# A nanobody against DnaG primase, mutation by mutation

Our target is the DNA primase DnaG from Nanoarchaeum equitans.

Target sequence: MAKFAPVQYKYIIKAEFEIDGIVDREDIIGAIFGQTEGLLGMELDLRELQKQGKLGRIEVEYKRVGNKTIGTITIPTSLKAVETSLIAAAIETVDRVGPAKARFRVKEIVDVRSSKREYIRNRAKELFVQLLSKTAPDIEELRRELEEAYYSKQLIEYGEEKLPAGPLVEKSDEIILVEGRADVVNLVKHGILNVLGMNGINIPKSVVELSKRKKVTLFIDGDRGGELVLRNLLAAGADIDYVAVAPPGREVEELTNKEILKALKSKIPLEQYIKNLRISINNDENKEKYKELLSKVFDTKKAIVFDEQFNIIDEKPLEEIDKLPSAYGIAIDKILDNETYAKIKGKYQLILALDSNVNAQERVITLKDIQ

Starting nanobody, numbered sequentially along the chain: EVQLVESGGGVVQPGGSLRLSCAASGFSFSSYYLYWYRQAAGIERELIAQISRGGETNYVDSVKGRFTISRDNSENTMYLQMNSLRAEDTGLYYCAAKSYLYGFNPQLYEYWGQGTLVTVSS

Computed backbone of the complex, before any changes:
């Protein structure tokens, strides 16, 4: 080992242990590696991290007290605070050294490079996450929670609605518009700083006004929820220039850096995106059935419910729409508005209407969509 | 088949000596922590000596200085040298071997002998 090289470690994990028996030093180290294997996935495997030089040598000091072995371990790491806290938590799960029962407790995590105040703040957040881990689902969810806490301090508030935003949203000529706070955090994490979030389906006035001044790319999830966001923005009068779409079945908030960059590079003009949506409907195997059903209700003032084979089950005047049975789908001779939707919500998987003014959770196909 | 077999027990006068042996078959001692236990009539089995894989030893106070545990991994055998024997050392002496496997399905492996009788009487 070289006598001197600048220490590149960021944190030092210090833990205490008590072992109910006499054990060899190498078995203390072996238990730490052996009992944490697989707990944190391949990316945070302690043997791999040590092989990569990201985890230093585990130093062990101990003494014999009666039939017990009591001591401390010290583990230097060049990892970030999030990963260091996960490793420290994993070490506390070690309950055997060789055949003997053991108890490990993290005494402290020393931040080599930051002030005491920053250390206390970061450690308090990490210890809070440790308390939750006894009931927490999986490691990926915990990683997301820690990263959100870390990166959300980099956000600013935009407009009267106090919208989540990246720090460059005011200075940039171009804006990436996303649905919510989690999307903003993920983009900021990956270096996209000209991002603005909205608070769900309700379109903020500040977003509409900003869209008239700046070039806007709407970055939406790869499912039907993204189409609803776009429709609401357009109905509110927002001036959207481009659309970027997450991969099929993926949400913007969960994308990797590579996926984000690819989606943004593959953005298309709004007009082309709308055109592509119409082509996709034209290729639907059931398009002619949709046309037929809409044609049957057109100018009748009625609603028709149908099964998965597109056979009509029941038919009633629009005034009695709430008396129609649940079915696969419904076709109505009107524009789908909030009043009508409240009467049919959750009863059907598919809604055929003349047009739509609402954000239905079900699939909605209109005359415009099938022309 | 996995076995531990103790030998060397017998009748001895107070102040005498005995050497107990514990031989393993079907597995290697080299990966195991080794133990001697003693059970007197009507009393719970008690740990009296242990030796780690690396040869570190520990004893209960009542036998410290009189008993010596050792291991010979090449012979797959553990020993207990008992000197200055007392009447209260009378009992059934067991050897045990323990090891712990880590991983997704962790297991404690524990093997026990059937015991060898030591009687200290005049």
């Amino acid at each position: 080992m070289a006598k001197f090289a600048p220490v590149q470690y960021k944190y030092i994990i210090k833990a205490e242990f008590e072992i109910d028996g006499i054990v060899d030093r190498e078995d203390i180290i072996g238990a730490i590696f052996g009992q944490t294997e697989g707990l944190l996935g391949m990316e945070l495997d302690l043997r791999e991290l040590q092989k990569q030089g990201k985890l230093g040598r585990i130093e062990v000091e101990y003494k014999r007290v009666g039939n017990k072995t009591i001591g401390t371990i010290t583990i230097p790491t060049s990892l970030k605070a999030v990963e260091t806290s996960l490793i420290a938590a994993a070490i506390e799960t070690v309950d055997r050294v060789g055949p003997a029962k053991a108890r490990f407790r993290v005494k402290e995590i020393v931040d080599v490079r930051s002030s005491k105040r920053e250390y206390i703040r970061n450690r308090a957040k990490e210890l809070f996450v440790q308390l939750l881990s006894k009931t927490a689902p999986d490691i990926e969810e915990l990683r997301r929670e820690l990263e959100e806490a870390y990166y959300s301090k980099q956000l600013i508030e935009y407009g009267e609605e106090k919208l989540p935003a990246g720090p460059l949203v005011e200075k940039s000529d171009e804006i990436i518009l996303v649905e919510g706070r989690a999307d903003v955090v993920n983009l900021v994490k990956h270096g996209i700083l000209n991002v603005l979030g909205m608070n769900g389906i309700n379109i903020p006035k500040s977003v509409v006004e900003l869209s008239k001044r700046k070039k806007v790319t709407l970055f939406i999830d790869g499912d039907r929820g993204g189409e609803l966001v776009l429709r609401n923005l357009l109905a509110a009068g927002a001036d959207i220039d481009y659309v970027a779409v997450a991969p099929p079945g993926r949400e913007v908030e969960e994308l990797t850096n590579k996926e984000i960059l690819k989606a943004l590079k593959s953005k298309i003009p709004l007009e082309q995106y709308i055109k592509n949506l119409r082509i996709s409907i034209n290729n639907d195997e059931n398009k002619e059935k949709y046309k037929e059903l809409l044609s049957k209700v057109f100018d009748t003032k009625k609603a028709i419910v149908f099964d998965e084979q597109f056979n009509i089950i029941d038919e009633k005047p629009l005034e009695e729409i709430d008396k129609l049975p649940s079915a696969y789908g419904i076709a109505i001779d009107k524009i789908l508005d909030n009043e009508t939707y409240a009467k049919i919500k959750g009863k059907y998987q598919l809604i055929l209407a003349l047009d739509s003014n609402v954000n239905a959770q079900e699939r909605v196909i209109t005359l415009k969509d099938i022309q | 088949e996995v076995q531990l077999v103790e030998s060397g027990g017998g009748v001895v006068q107070p102040g005498g000596s005995l050497r107990l042996s514990c031989a393993a078959s079907g597995f290697s001692f080299s990966s195991y922590y080794l133990y001697w236990y003693r059970q007197a009539a009507g009393i719970e089995r008690e740990l009296i000596a242990q030796i780690s894989r690396g040869g570190e030893t520990n004893y209960v106070d009542s036998v410290k200085g009189r008993f010596t545990i050792s291991r010979d991994n090449s012979e797959n055998t553990m020993y207990l040298q008992m000197n200055s024997l007392r009447a209260e050392d009378t009992g059934l002496y067991y050897c045990a071997a323990k090891s712990y496997l880590y991983g997704f399905n962790p297991q404690l492996y524990e093997y026990w002998g059937q015991g060898t009788l030591v009687t200290v009487s005049s």

Every structure and outcome here is a model's prediction, and none comes from an experiment.

## CDR1 and CDR3 around the target's P99

We begin with the nanobody mutations Y33K/K98F/Y102D. Y33 rests against the target's V23, D27 and P99, and hydrogen-bonds to D27 and the backbone of D24. K98 also touches target P99. Y102 lies on the target's helical residues A31, G34 and Q35, and hydrogen-bonds to the backbone of G98.

The predicted effect on binding is strongly unfavorable. The model cannot place this candidate reliably, so we have no new contacts to inspect. Trading both aromatic rings for charges probably removes important packing and hydrogen bonds, though we cannot divide the blame among the mutations. The starting design remains the parent, our best so far.

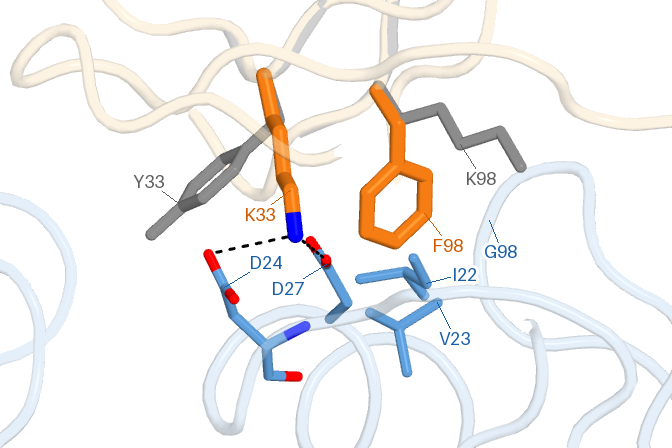
Y33K/K98F near target I22, V23, D24, D27 and G98, with the old binder laid onto the new pose, old side chains gray, new ones orange and target residues blue. Only one of the repeated predictions is pictured each time, with dashes for its possible hydrogen bonds; the text goes by what most predictions agree on, which may be fewer bonds.

## CDR2 beside the target's I22 and D24

Now take Q50S/L101T/F104W. Q50 leans on target I22, L101 has no consistent partner, and F104 just grazes target G38.

It would seem that these mutations leave predicted affinity about where it was. S50 only brushes the target's I22 and N67, while T101 and W104 make no lasting contact. The packing of the glutamine may therefore be worth little. We keep the parent.

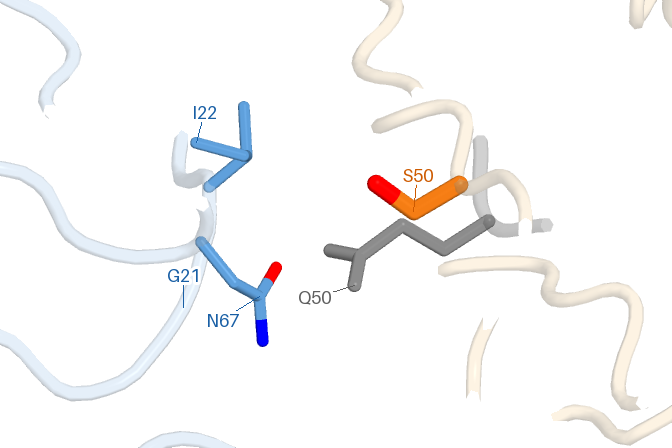
Q50S beside target G21, I22 and N67.

Q50M/L101T/F104K changes the same residues: the glutamine on target I22, the unengaged leucine, and the phenylalanine grazing target G38.

The predicted consequence: strengthened binding. M50 sits against target I22, and neither T101 nor K104 holds a steady contact. Methionine is a reasonable neighbor for a nonpolar isoleucine, but this candidate also differs from the previous one at position 104, and the contacts do not tell us where the gain arises. All three mutations pass into the new parent.

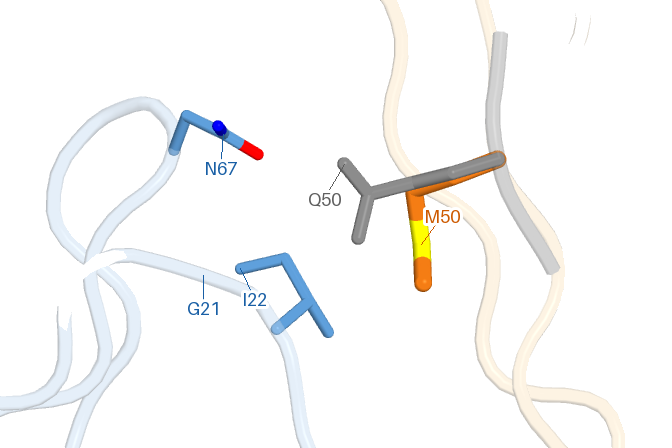
Q50M beside target G21, I22 and N67.

Consider G54S on its own. The glycine uses its backbone to hydrogen-bond to target D24.

What this variant does to modelled binding, relative to the parent, is essentially nothing. S54 keeps that bond and adds its hydroxyl as a partner for D24. Elsewhere, the binder's K104 gains a salt bridge with target D241. Polar groups give up water when they pair, which may explain why these additions bring no net gain. The parent stands.

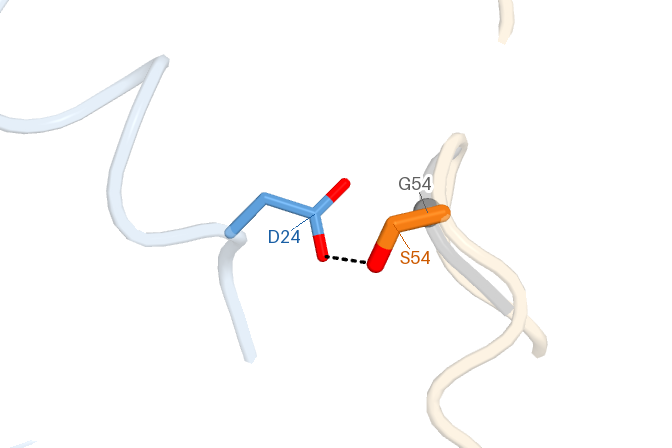
G54S at target D24, with the old binder laid onto the new pose.

In M50S/T57E, we replace the methionine on target I22 and a threonine with no regular contact.

Applied to this binder, the pair is predicted to be neutral. Neither S50 nor E57 engages the target. The binder's E56 now settles against target I22, although it also comes near the like charge of target D24. The methionine looks dispensable here, perhaps with some compensation from E56. We stay with the parent, M50 included.

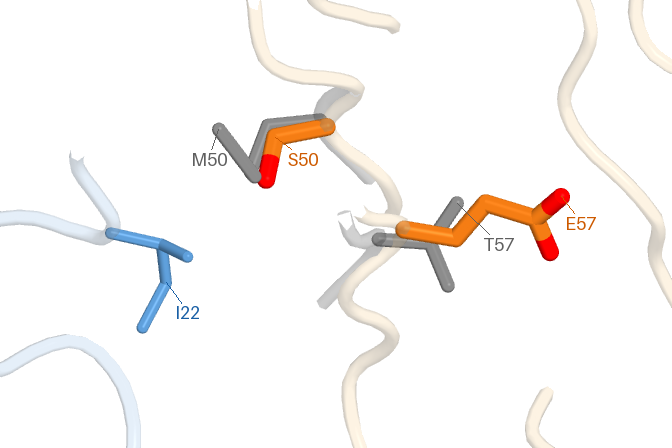
M50S/T57E shown with target I22.

## Between the target's I22 and P99 loops

Our next candidate is M50S/L108W. In the parent, M50 touches target I22 and L108 touches target P99.

The prediction lists the effect on binding as highly unfavorable. S50 loses its contact, while W108 lies against the target's R96 and P99. Since M50S is tolerated in the previous candidate, suspicion falls on the tryptophan. Its bulk may disturb how CDR3 sits, though the contacts alone do not explain so large a loss. Neither mutation is kept.

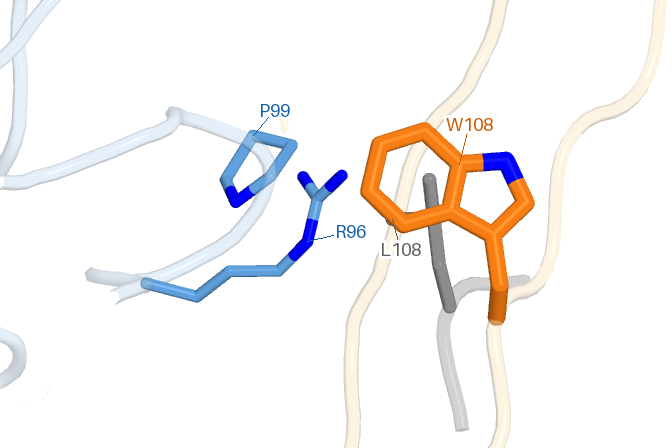
L108W beside target R96 and P99.

What about M50S/G54S? Again, the methionine rests on target I22, and the glycine backbone bonds to target D24.

Computed affinity would seem to stay about where it was. The nanobody shifts its pose, S50 skims target I22, and S54 bonds to target D24 through both backbone and side chain. Apparently, neither the reduced packing nor the added hydrogen bond matters much in this setting. The parent is unchanged.

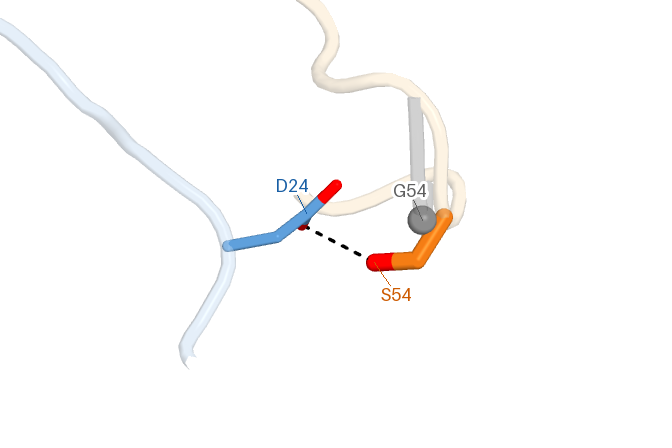
G54S and target D24, with the old binder superimposed on the new pose.

With S52T/N58Y/K98M, we alter contacts on both loops. S52 hydrogen-bonds to target D24. N58 touches the target's I22 and hydrogen-bonds to N67 and the backbone of G66. K98 lies on target P99.

The consequence in the model: stronger binding. T52 keeps the hydrogen bond and now also fits against the target's I22, V23 and D24. Y58 gives up the asparagine's hydrogen bonds and covers the target's I22, G66 and N67. M98 stays on target P99, without lysine's charge. A better fit of nonpolar surfaces is a plausible common thread, but no single mutation can claim the credit here. This becomes the parent.

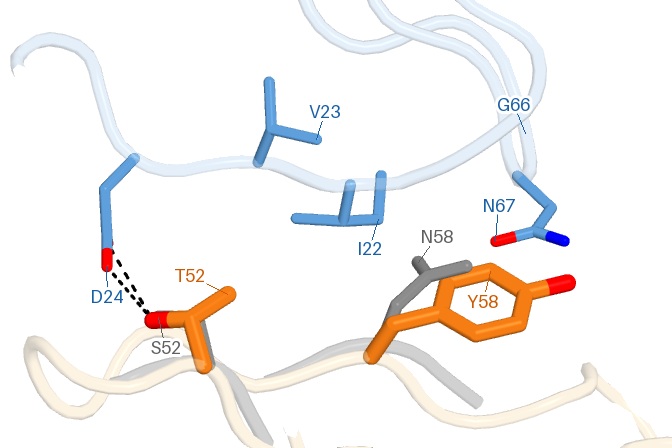
N58Y and S52T among target I22, V23, D24, G66 and N67.

L108E puts an acidic side chain in place of the leucine that touches target P99.

What it does to predicted binding is next to nothing. E108 exchanges the proline contact for a salt bridge with target R96, and the two may be of similar value. So this position seems to accept quite different chemistry in a side chain of moderate size. We retain L108.

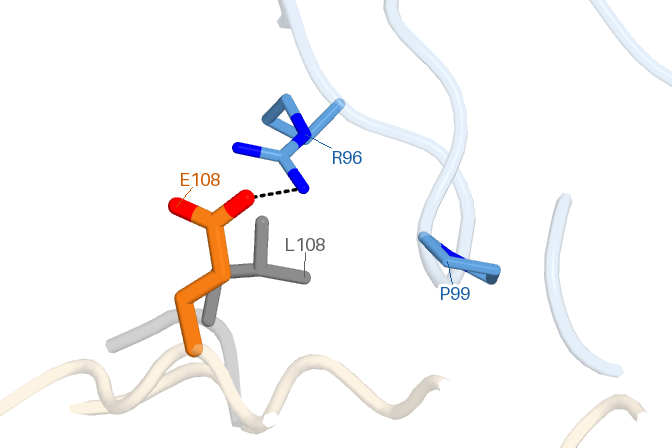
L108E beside target R96 and P99.

## CDR2 and the neighboring loops

Now we come to S28T/M50S/G54S. S28, in CDR1, has no stable contact, M50 lies against target I22, and the G54 backbone bonds to target D24.

Applied to this parent, the combination is predicted to be slightly beneficial. T28 and S50 make no sustained contact, and S54 adds its hydroxyl bond to target D24. Recall that M50S/G54S is neutral in the earlier parent. The small gain could reflect the new neighbors T52 and Y58, or an indirect effect of T28; the contacts cannot settle it. We carry all three mutations forward.

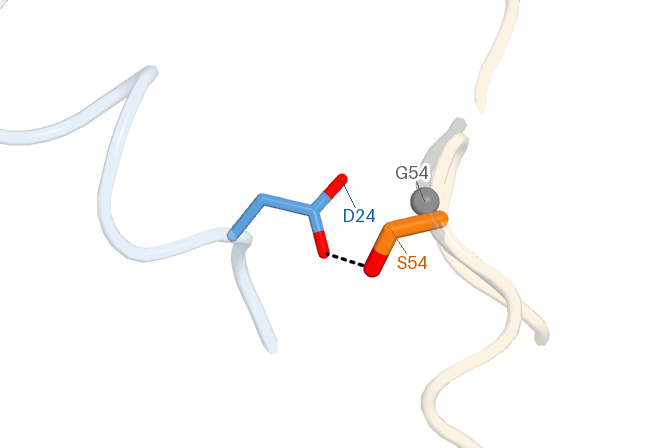
G54S next to target D24.

S50Y/M98K replaces a serine that stays clear of the target and the methionine on target P99.

The computed effect on binding is slightly unfavorable. Y50 reaches the target's I22 and N67, packing against both and hydrogen-bonding to N67 and the I22 backbone. K98 still touches target P99. Restoring a charge beside that proline may cost more than the tyrosine offers, although this pair cannot separate the effects. The parent stays.

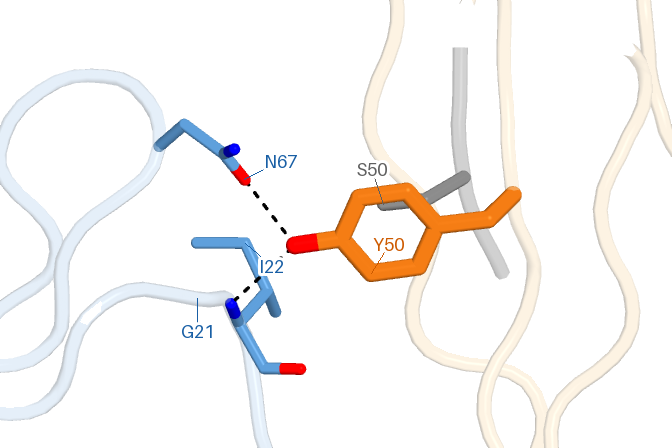
S50Y beside target G21, I22 and N67.

Next is R53K. The arginine forms a salt bridge with target D27, and its backbone hydrogen-bonds to target D24.

It would seem that expected affinity is about the same. K53 preserves both interactions, suggesting that either positive side chain can serve this acidic patch. We continue with R53.

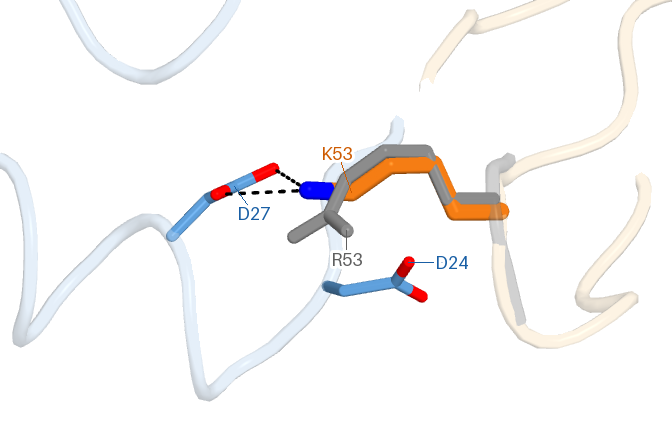
R53K with target D24 and D27.

## Binder position 98 and the target's P99

In S50M/M98K, we again start from the unengaged serine and the methionine resting on target P99.

The predicted consequence: slightly weakened binding. M50 regains contact with target I22, and K98 remains on target P99. Whether position 50 holds tyrosine or methionine, we see a similar small loss, which points toward the shared lysine. We adopt neither mutation.

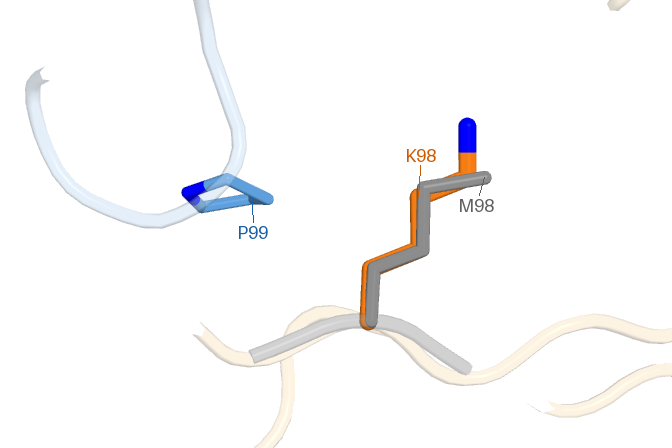
M98K against target P99.

Now consider L34M/M98K/K104D. Of the original residues, only M98 makes a steady contact, with target P99.

What this variant does to modelled binding is reduce it slightly. M34 and D104 find no regular partner, and K98 still meets target P99. All three candidates containing M98K slip a little, despite their different companions. The mutation is never tested alone, but a fair inference is that the proline's nonpolar ring prefers an uncharged neighbor at position 98. We keep the parent.

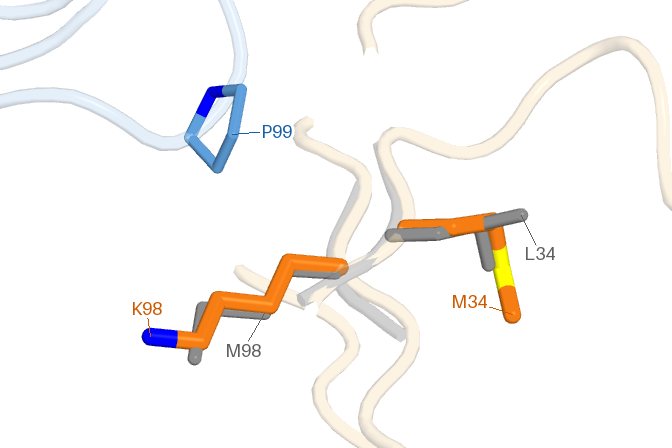
M98K and L34M shown with target P99.

## The whole interface

The best design overall is the parent established by S28T/M50S/G54S: EVQLVESGGGVVQPGGSLRLSCAASGFTFSSYYLYWYRQAAGIERELIASITRSGETYYVDSVKGRFTISRDNSENTMYLQMNSLRAEDTGLYYCAAMSYTYGKNPQLYEYWGQGTLVTVSS

Relative to the start, it carries S28T/Q50S/S52T/G54S/N58Y/K98M/L101T/F104K. It is predicted to bind far better than the starting nanobody, and its interface is modelled with confidence.

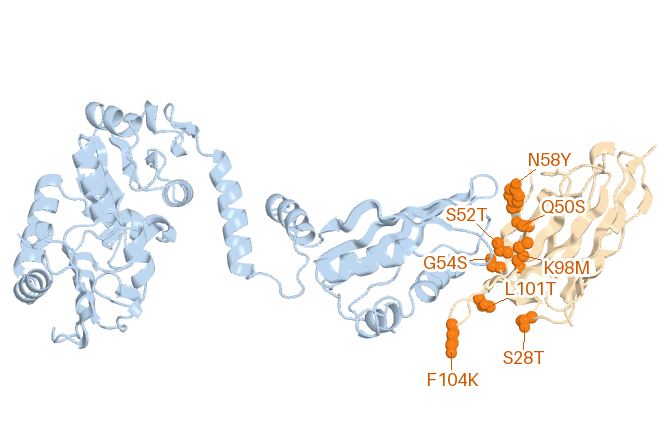
The final complex, with the target pale blue, the binder pale orange and the side chains that differ from the start as orange spheres.

So what does this target want? Around its I22–D27 stretch, the predictions favor close packing combined with partners for the acidic residues. The binder's Y33 supplies a ring and hydrogen bonds, the small hydroxyl residues T52 and S54 meet target D24, and arginine or lysine at position 53 pairs with target D27. Nearby, the binder's aromatic Y58 covers target I22, G66 and N67, and its acidic E56 pairs with target R64.

Around target P99, the predictions lean toward methionine over lysine at binder position 98, and accept leucine or glutamate at 108. The binder's Y100 lies on target R96 and G98, though no candidate tests it, and Y102 lays its ring along the target's helix. Position 50 can stay small, with no clear reward for extra contacts.

The predictions argue most strongly against the combination that puts charges in place of Y33 and Y102, and probably against a bulky tryptophan at 108. They favor keeping those tyrosines and fitting nonpolar surface to the target's loops, while an extra hydrogen bond or salt bridge need not improve predicted binding.